The target was a DUF1652 domain-containing protein from Pseudomonas.

Target sequence: MTSNMDLRPIIEAAFLPMKCVCDFVSAGLMTIRISNPVTETEEFTFTGIDTTALVTIRDIVGLILEVKAEMRLRRSAFYLHPRGR

Starting nanobody, numbered sequentially along the chain: EVQLVESGGGVVQPGRSLRLSCAASGFTFSSSRMHWVRQAPGKGLEWIGNINKRGNTNYNPSLKSLVTISRDDSTNTLYLQMNSLRAEDTAIYYCARGKLFEIDNPSSPSSIAYWGKGTLVTVSS

All structures and binding outcomes described here are predictions, with no affinity measurements behind them.

## Round 1: L100V/F101V

L100V/F101V altered two neighbours in the binder's CDR3 loop. L100 had rested on target L63 and E66, and F101 on target F46, I49, E66, V67 and E70. The variant behaved in the prediction as a severely compromised binder, so the starting design remained the parent sequence. No reliable bound structure emerged. The short valines probably could not cover this largely hydrophobic surface.

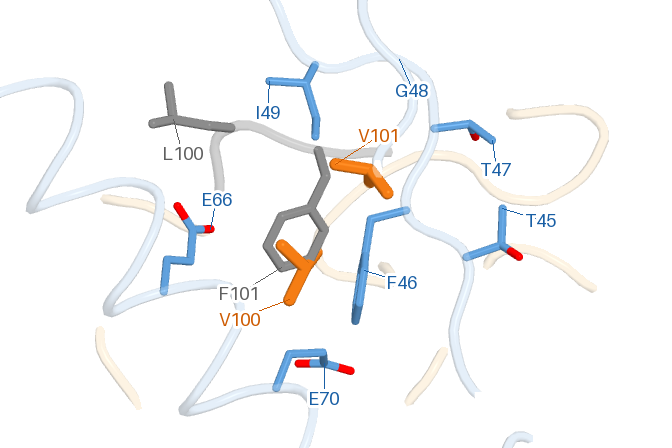
L100V/F101V is shown near target F46, I49, E66 and E70, with old side chains gray, new ones orange and target residues blue. Only one of the repeated predictions is pictured each time, with dashes for its possible hydrogen bonds; some don't hold up in repeat predictions, and the text doesn't count them.

## Round 2: R97H/F101N/E102Y

R97H/F101N/E102Y replaced the same phenylalanine, an arginine salt-bridged to target E66, and a glutamate that hydrogen-bonded to target T47 and lay against G48. When introduced into this binder, the changes greatly impaired predicted binding and were dropped. The variant could not be placed with confidence, and the loss could not be assigned to any one change.

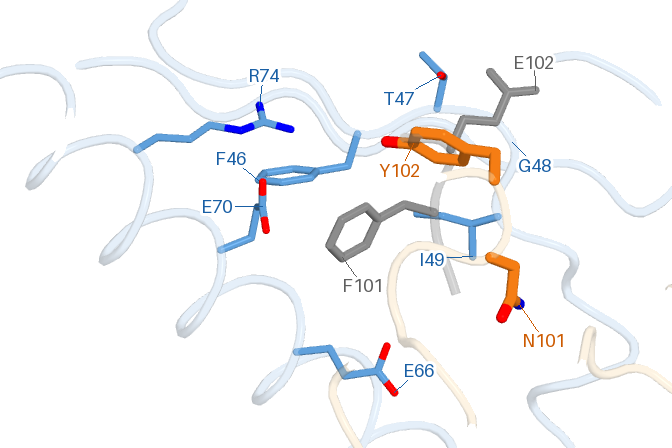
F101N and E102Y are laid onto the parent's pose beside target F46, T47, I49 and E66.

## Round 3: G26Q/S32L

G26Q/S32L lay in CDR1, where G26 had only grazed target R58 and S32 had made no lasting contact. Engineered into the parent sequence, the pair tightened predicted binding and was carried forward. Q26 hydrogen-bonded to target R58, and L32 settled against target A53. The longer side chains apparently reached across small gaps, though their separate contributions were unresolved.

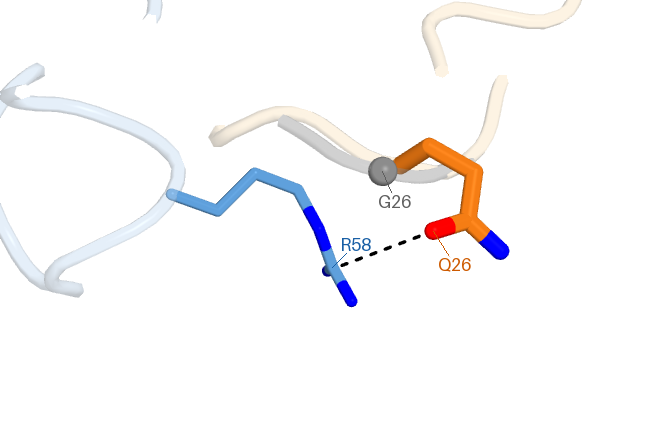
G26Q is shown beside target R58.

## Round 4: Q26G/K99Y

Q26G/K99Y replaced the glutamine bonded to target R58 and a CDR3 lysine salt-bridged to target E70. The computed outcome, compared with the parent sequence, was a large loss. G26 merely brushed R58, and Y99 skimmed target E66, E70 and R83, although binder Y114 gained a hydrogen bond to E66. Tyrosine could not supply the positive charge that suited E70, which probably compounded the loss at position 26.

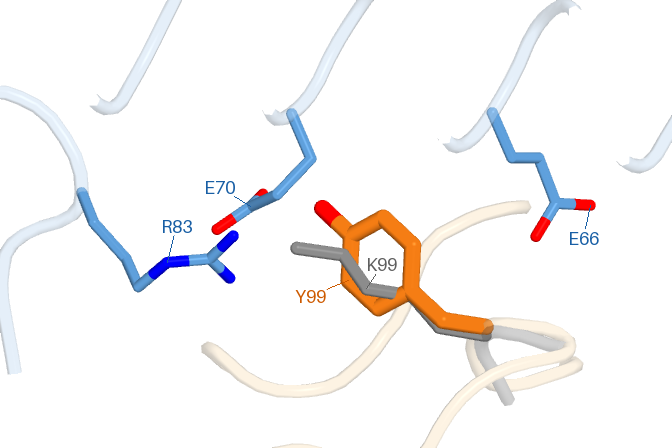
K99Y is shown with target E66, E70 and R83.

## Round 5: L100R

L100R replaced a leucine that touched target L63 and E66 and bonded to E66 through its backbone. The variant behaved in the model as an improved binder and became the parent sequence. R100 kept those contacts, reached target G62 and formed a salt bridge with E66. Binder T28 also gained a backbone hydrogen bond to target D59, and binder A113 met E66. Arginine plausibly suited this acidic helix because its aliphatic stem packed like leucine while its tip supplied a complementary charge.

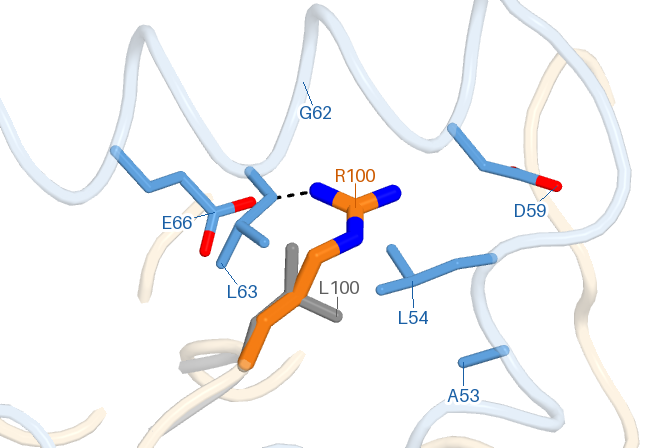
L100R is shown among target D59, G62, L63 and E66.

## Round 6: R97Y

R97Y exchanged the binder's other arginine paired with target E66 for an aromatic residue. The change sharply impaired predicted binding. Y97 scarcely reached E66, and in CDR1, T28 lost its contact with target A53 and S31 its hydrogen bonds to target T52. The salt bridge may therefore have helped to seat the whole binder.

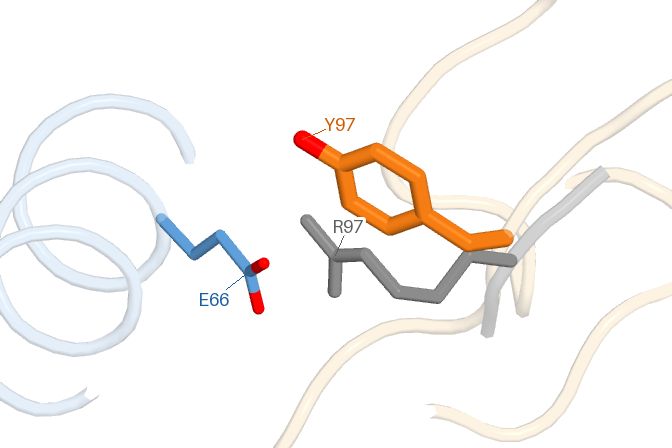
R97Y is shown beside target E66.

## Round 7: Q26E/E102S/A113H

Q26E/E102S/A113H affected binder residues that contacted, respectively, target R58, the T47–G48 loop segment and E66. Built into the parent sequence, the changes loosened computed binding drastically. No dependable complex was obtained, so contacts could not explain the result. Crowding by the larger histidine and reduced packing by serine were both possible.

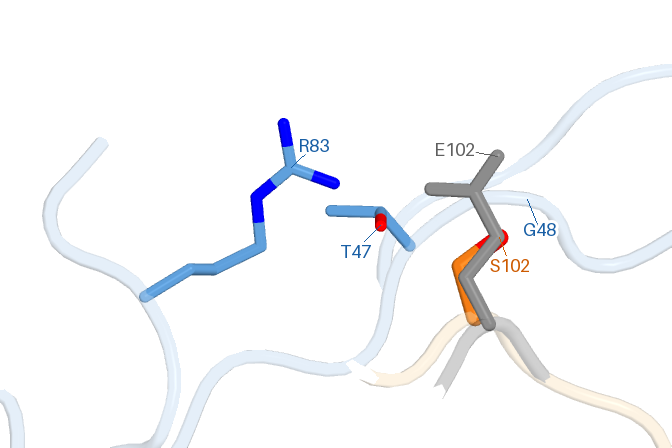
E102S is shown with target T47, G48 and R83.

## Round 8: E102Y

E102Y alone replaced the glutamate that lay against target T47 and G48 and held T47 by a backbone-to-backbone hydrogen bond and a further hydrogen bond. Relative to the parent sequence, the predicted outcome was a large loss. Y102 kept the backbone pairing and the G48 contact but lost the rest, and binder A113 left target E66. New contacts from binder I103 to target F46 and R74, and a salt bridge from binder D104 to R74, did not compensate. The ring may have shifted CDR3 into a less favorable position.

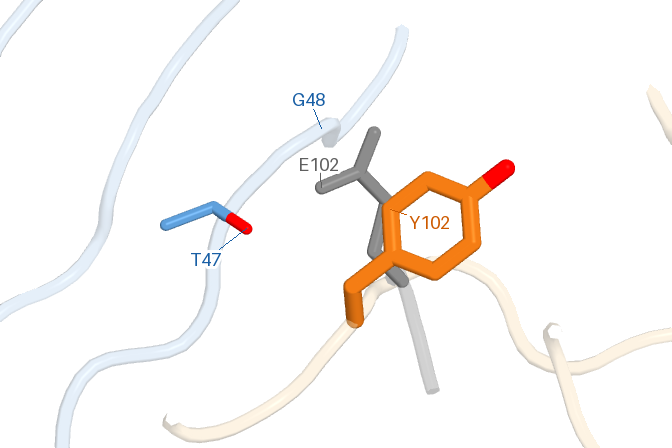
E102Y is shown against target T47 and G48.

## Round 9: Q26G/R100L/E102N

Q26G/R100L/E102N reversed two earlier changes, which had engaged target R58 and E66, and shortened the side chain beside target T47 and G48. The variant was predicted to be a compromised binder. G26 made no stable contact, L100 lost the salt bridge and target G62, and N102 held T47 but not G48. The two reversions could have accounted for the decline, leaving the effect of asparagine uncertain.

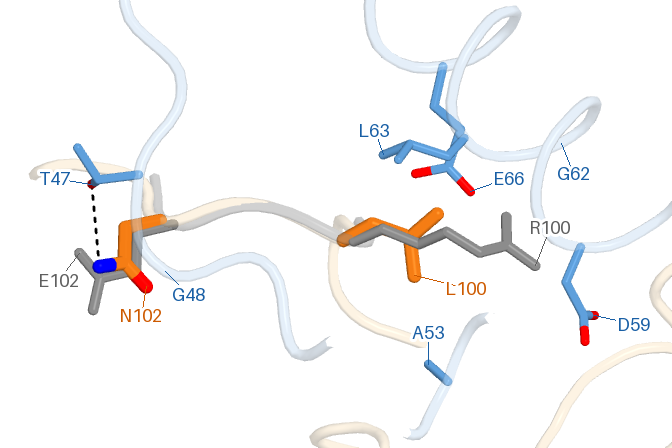
R100L and E102N are shown with target T47, G48, L63 and E66.

## Round 10: Q26L/R100S/E102R

Q26L/R100S/E102R varied the same positions, facing target R58, E66 and T47. Together the changes had essentially no effect on predicted binding, and the parent sequence was retained. L26 leaned on R58, S100 added a hydrogen bond to E66 alongside its backbone bond, and R102 kept only the backbone pairing with T47. Serine's polar contact may have partly replaced the salt bridge. Glutamate at 102 was evidently dispensable in this combination, although opposing effects could have cancelled.

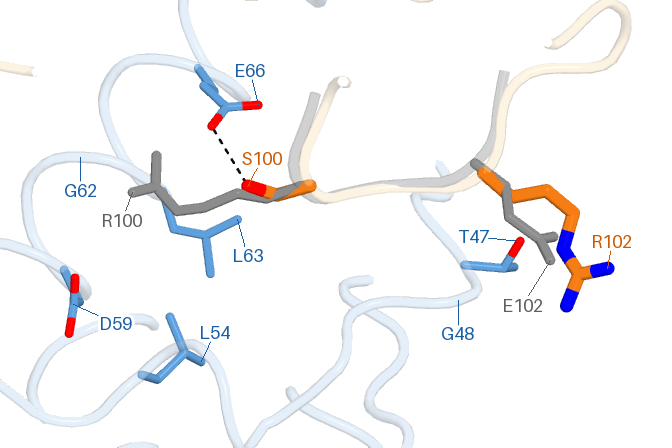
R100S and E102R are shown with target T47, G48, L63 and E66.

## Round 11: R97Y/F101K

R97Y/F101K replaced an arginine paired with target E66 and the ring lying on target F46, I49 and V67. Engineered into the parent sequence, the pair greatly loosened modelled binding, and no trustworthy pose remained. R97Y had already been costly alone, and a charged lysine among nonpolar side chains probably added to the damage.

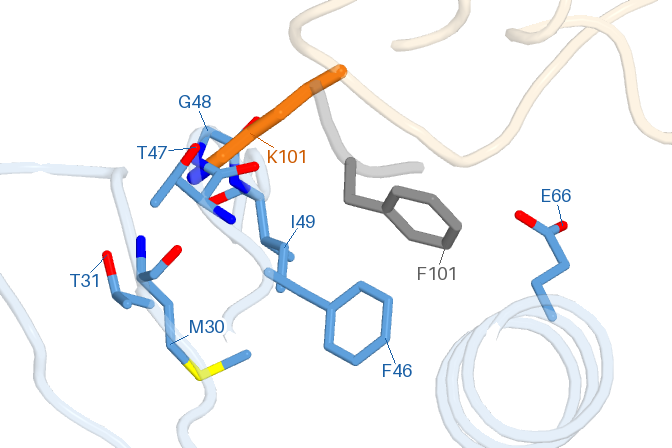
F101K is laid onto the parent's pose near target F46, I49 and E66.

## Round 12: T28V/S31A/E102Y

T28V/S31A/E102Y altered residues that hydrogen-bonded to target D59, T52 and T47, respectively; T28 and S31 also touched target A53. The computed outcome against the parent sequence was a loss. V28 met target A53 and V55, A31 kept only A53, and Y102 kept only its backbone bond. Binder Q26 also let go of target R58. Lost polar contacts were a plausible cause, yet the decline was smaller than with E102Y alone, hinting that the CDR1 pair offset some of it.

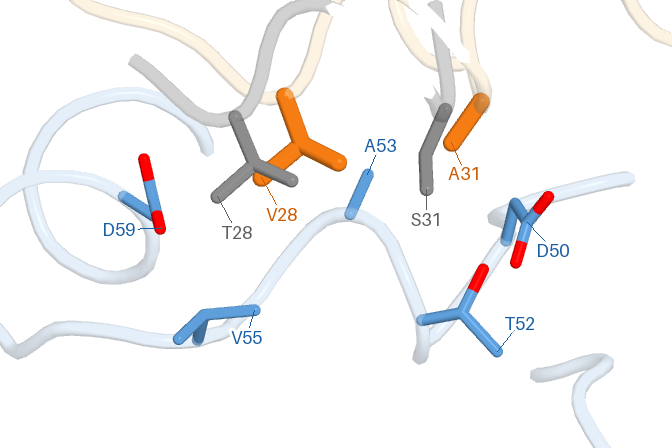
T28V and S31A are shown with target T52, A53, V55 and D59.

## Round 13: F101R

F101R changed only the residue spanning target F46 on a strand, I49 on a loop, and E66, V67 and E70 on a helix. The variant behaved in the prediction as a badly compromised binder, with no convincing bound arrangement. This isolated the importance of F101. Arginine had helped one position earlier in the chain, but here it presumably brought charge into a site that favored a hydrophobic ring.

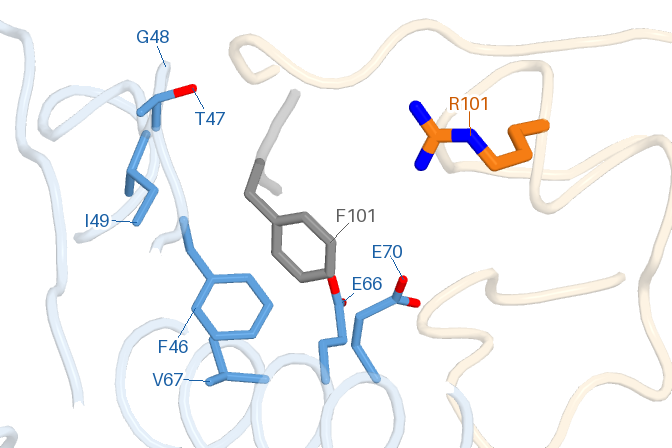
F101R is laid onto the parent's pose among target F46, I49, V67 and E70.

## Round 14: T28V/S31R/S110E

T28V/S31R/S110E replaced the CDR1 residues bonded to target D59 and T52, together with a CDR3 serine that had no persistent contact. When introduced into this binder, the changes improved predicted binding, and all three entered the parent sequence. V28 lay against target A53 and V55. R31 formed a salt bridge with target D50 while still bonding to T52, and E110 stayed free. Binder R100 left target G62 and bonded to the A53 backbone. Nonpolar packing beside a new charge pair was the likeliest explanation, though no change was tested alone.

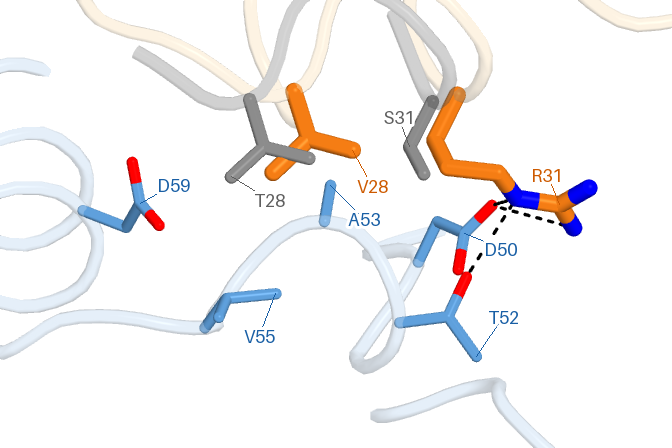
T28V and S31R are shown with target D50, T52, A53 and V55.

## Round 15: R31A/F101A

R31A/F101A trimmed the arginine on target D50, T52 and A53 and the ring on target F46, I49 and V67. In the parent sequence, these truncations severely loosened predicted binding. The complex could not be modelled reliably. A methyl group probably left the hydrophobic site unfilled, on top of the missing charge at 31.

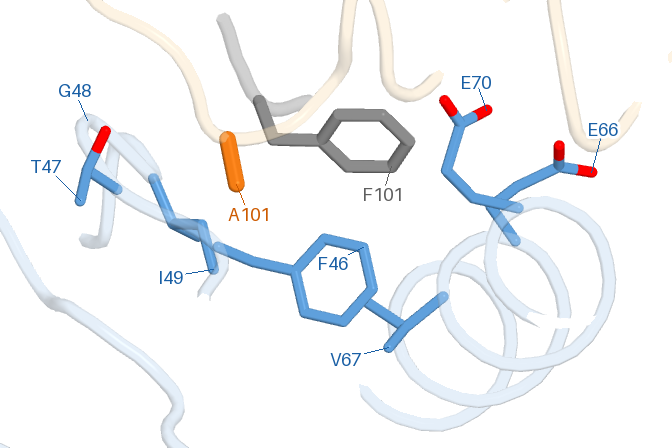
F101A is shown among target F46, I49, E66 and V67.

## Round 16: R31A/R100A

R31A/R100A removed the arginine paired with target D50 and the one that by now bridged target D59 and E66 and contacted A53 and L63. With the parent sequence as the comparison, the predicted outcome was a loss. A31 retained only its A53 contact and A100 only its backbone bond to E66, while binder L32 slipped off A53. The missing salt bridges and packing offered a likely reason.

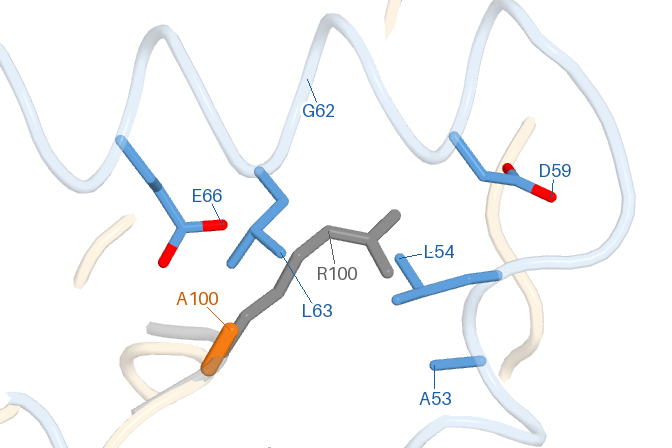
R100A is shown with target A53, D59, L63 and E66.

## Round 17: R31G/R97K

R31G/R97K deleted the side chain on target D50, T52 and A53 and made a conservative exchange opposite target E66. The variant behaved in the model as a far weaker binder. K97 preserved the salt bridge, but G31 hardly met A53, and binder V28 and L32 lost their target contacts. Glycine may have made CDR1 too flexible. Alternatively, lysine may have seated the binder less well, since R97Y had also disturbed CDR1.

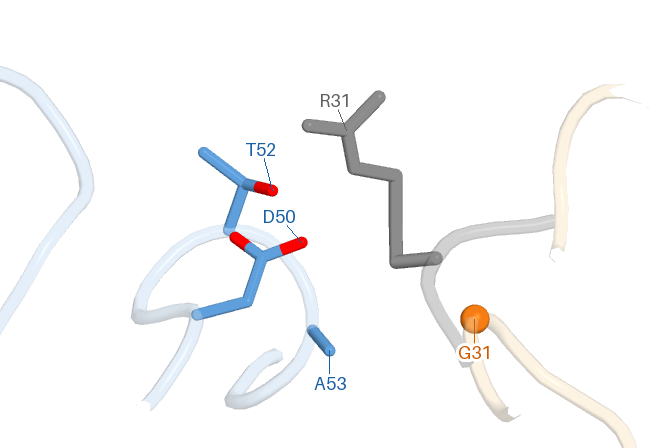
R31G is shown beside target D50, T52 and A53.

## Round 18: R31A/R100A/E110R

R31A/R100A/E110R again removed the arginines serving target D50, D59 and E66, and reversed the charge of a glutamate without a steady partner. The combination impaired predicted binding. A31 touched target D50 and A53, and A100 kept just its backbone bond. R110 formed a salt bridge with target E70 but also approached the like charge of target R74. That repulsion may have offset the new pairing, which did not rescue the two alanines.

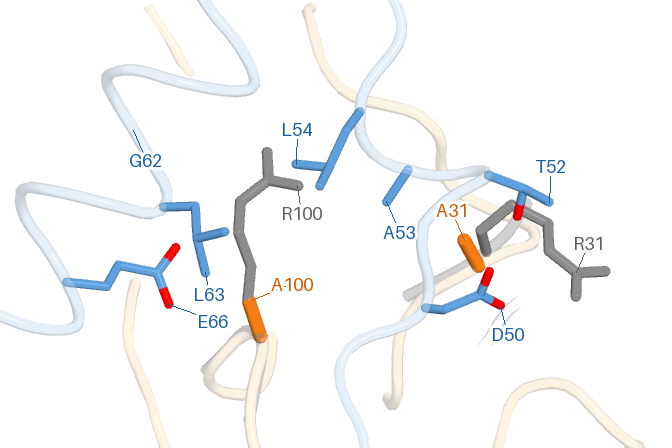
R31A and R100A are shown with target D50, A53, L63 and E66.

## What the predictions favored

The best design was that of round 14, carrying G26Q/T28V/S31R/S32L/L100R/S110E. Its predicted binding was far better than that of the starting nanobody.

Final sequence: EVQLVESGGGVVQPGRSLRLSCAASQFVFSRLRMHWVRQAPGKGLEWIGNINKRGNTNYNPSLKSLVTISRDDSTNTLYLQMNSLRAEDTAIYYCARGKRFEIDNPSSPESIAYWGKGTLVTVSS

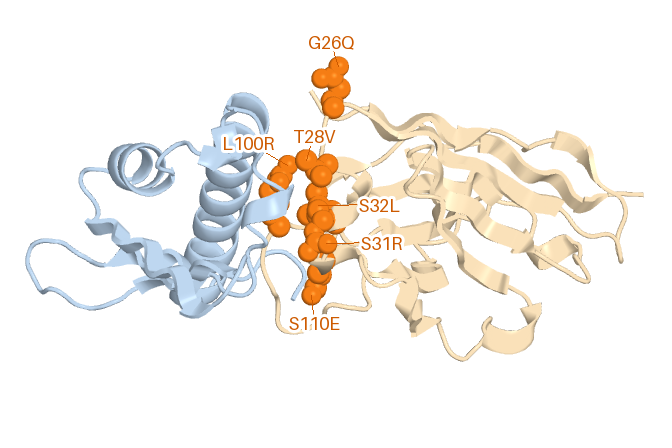
The whole final complex is shown with the target pale blue, the binder pale orange and side chains that differ from the start as orange spheres.

The predictions favored a hydrophobic anchor surrounded by positive charges. The anchor was binder F101, set against target F46, I49 and V67, and every variant that replaced it fared far worse. Around it, binder R97, K99 and R100 met the acidic helix bearing target D59, E66 and E70. Arginine outperformed leucine at 100, although serine was tolerated in one combination. Position 102 paired with target T47 through its backbone, and glutamate was the safest side chain there, though not the only one tolerated.

On the target segment from D50 to V55, the favored binder offered nonpolar side chains at 28 and 32, with R31 and the unvaried K53 of CDR2 pairing with D50. Position 26 appeared to accept glutamine or leucine against target R58, and no benefit of E110 was established.

The predictions argued against small or charged residues at 101 and tyrosine at 97 or 102. Less directly, because these came with other changes, they also disfavored tyrosine at 99, alanine or glycine at 31, and alanine at 100.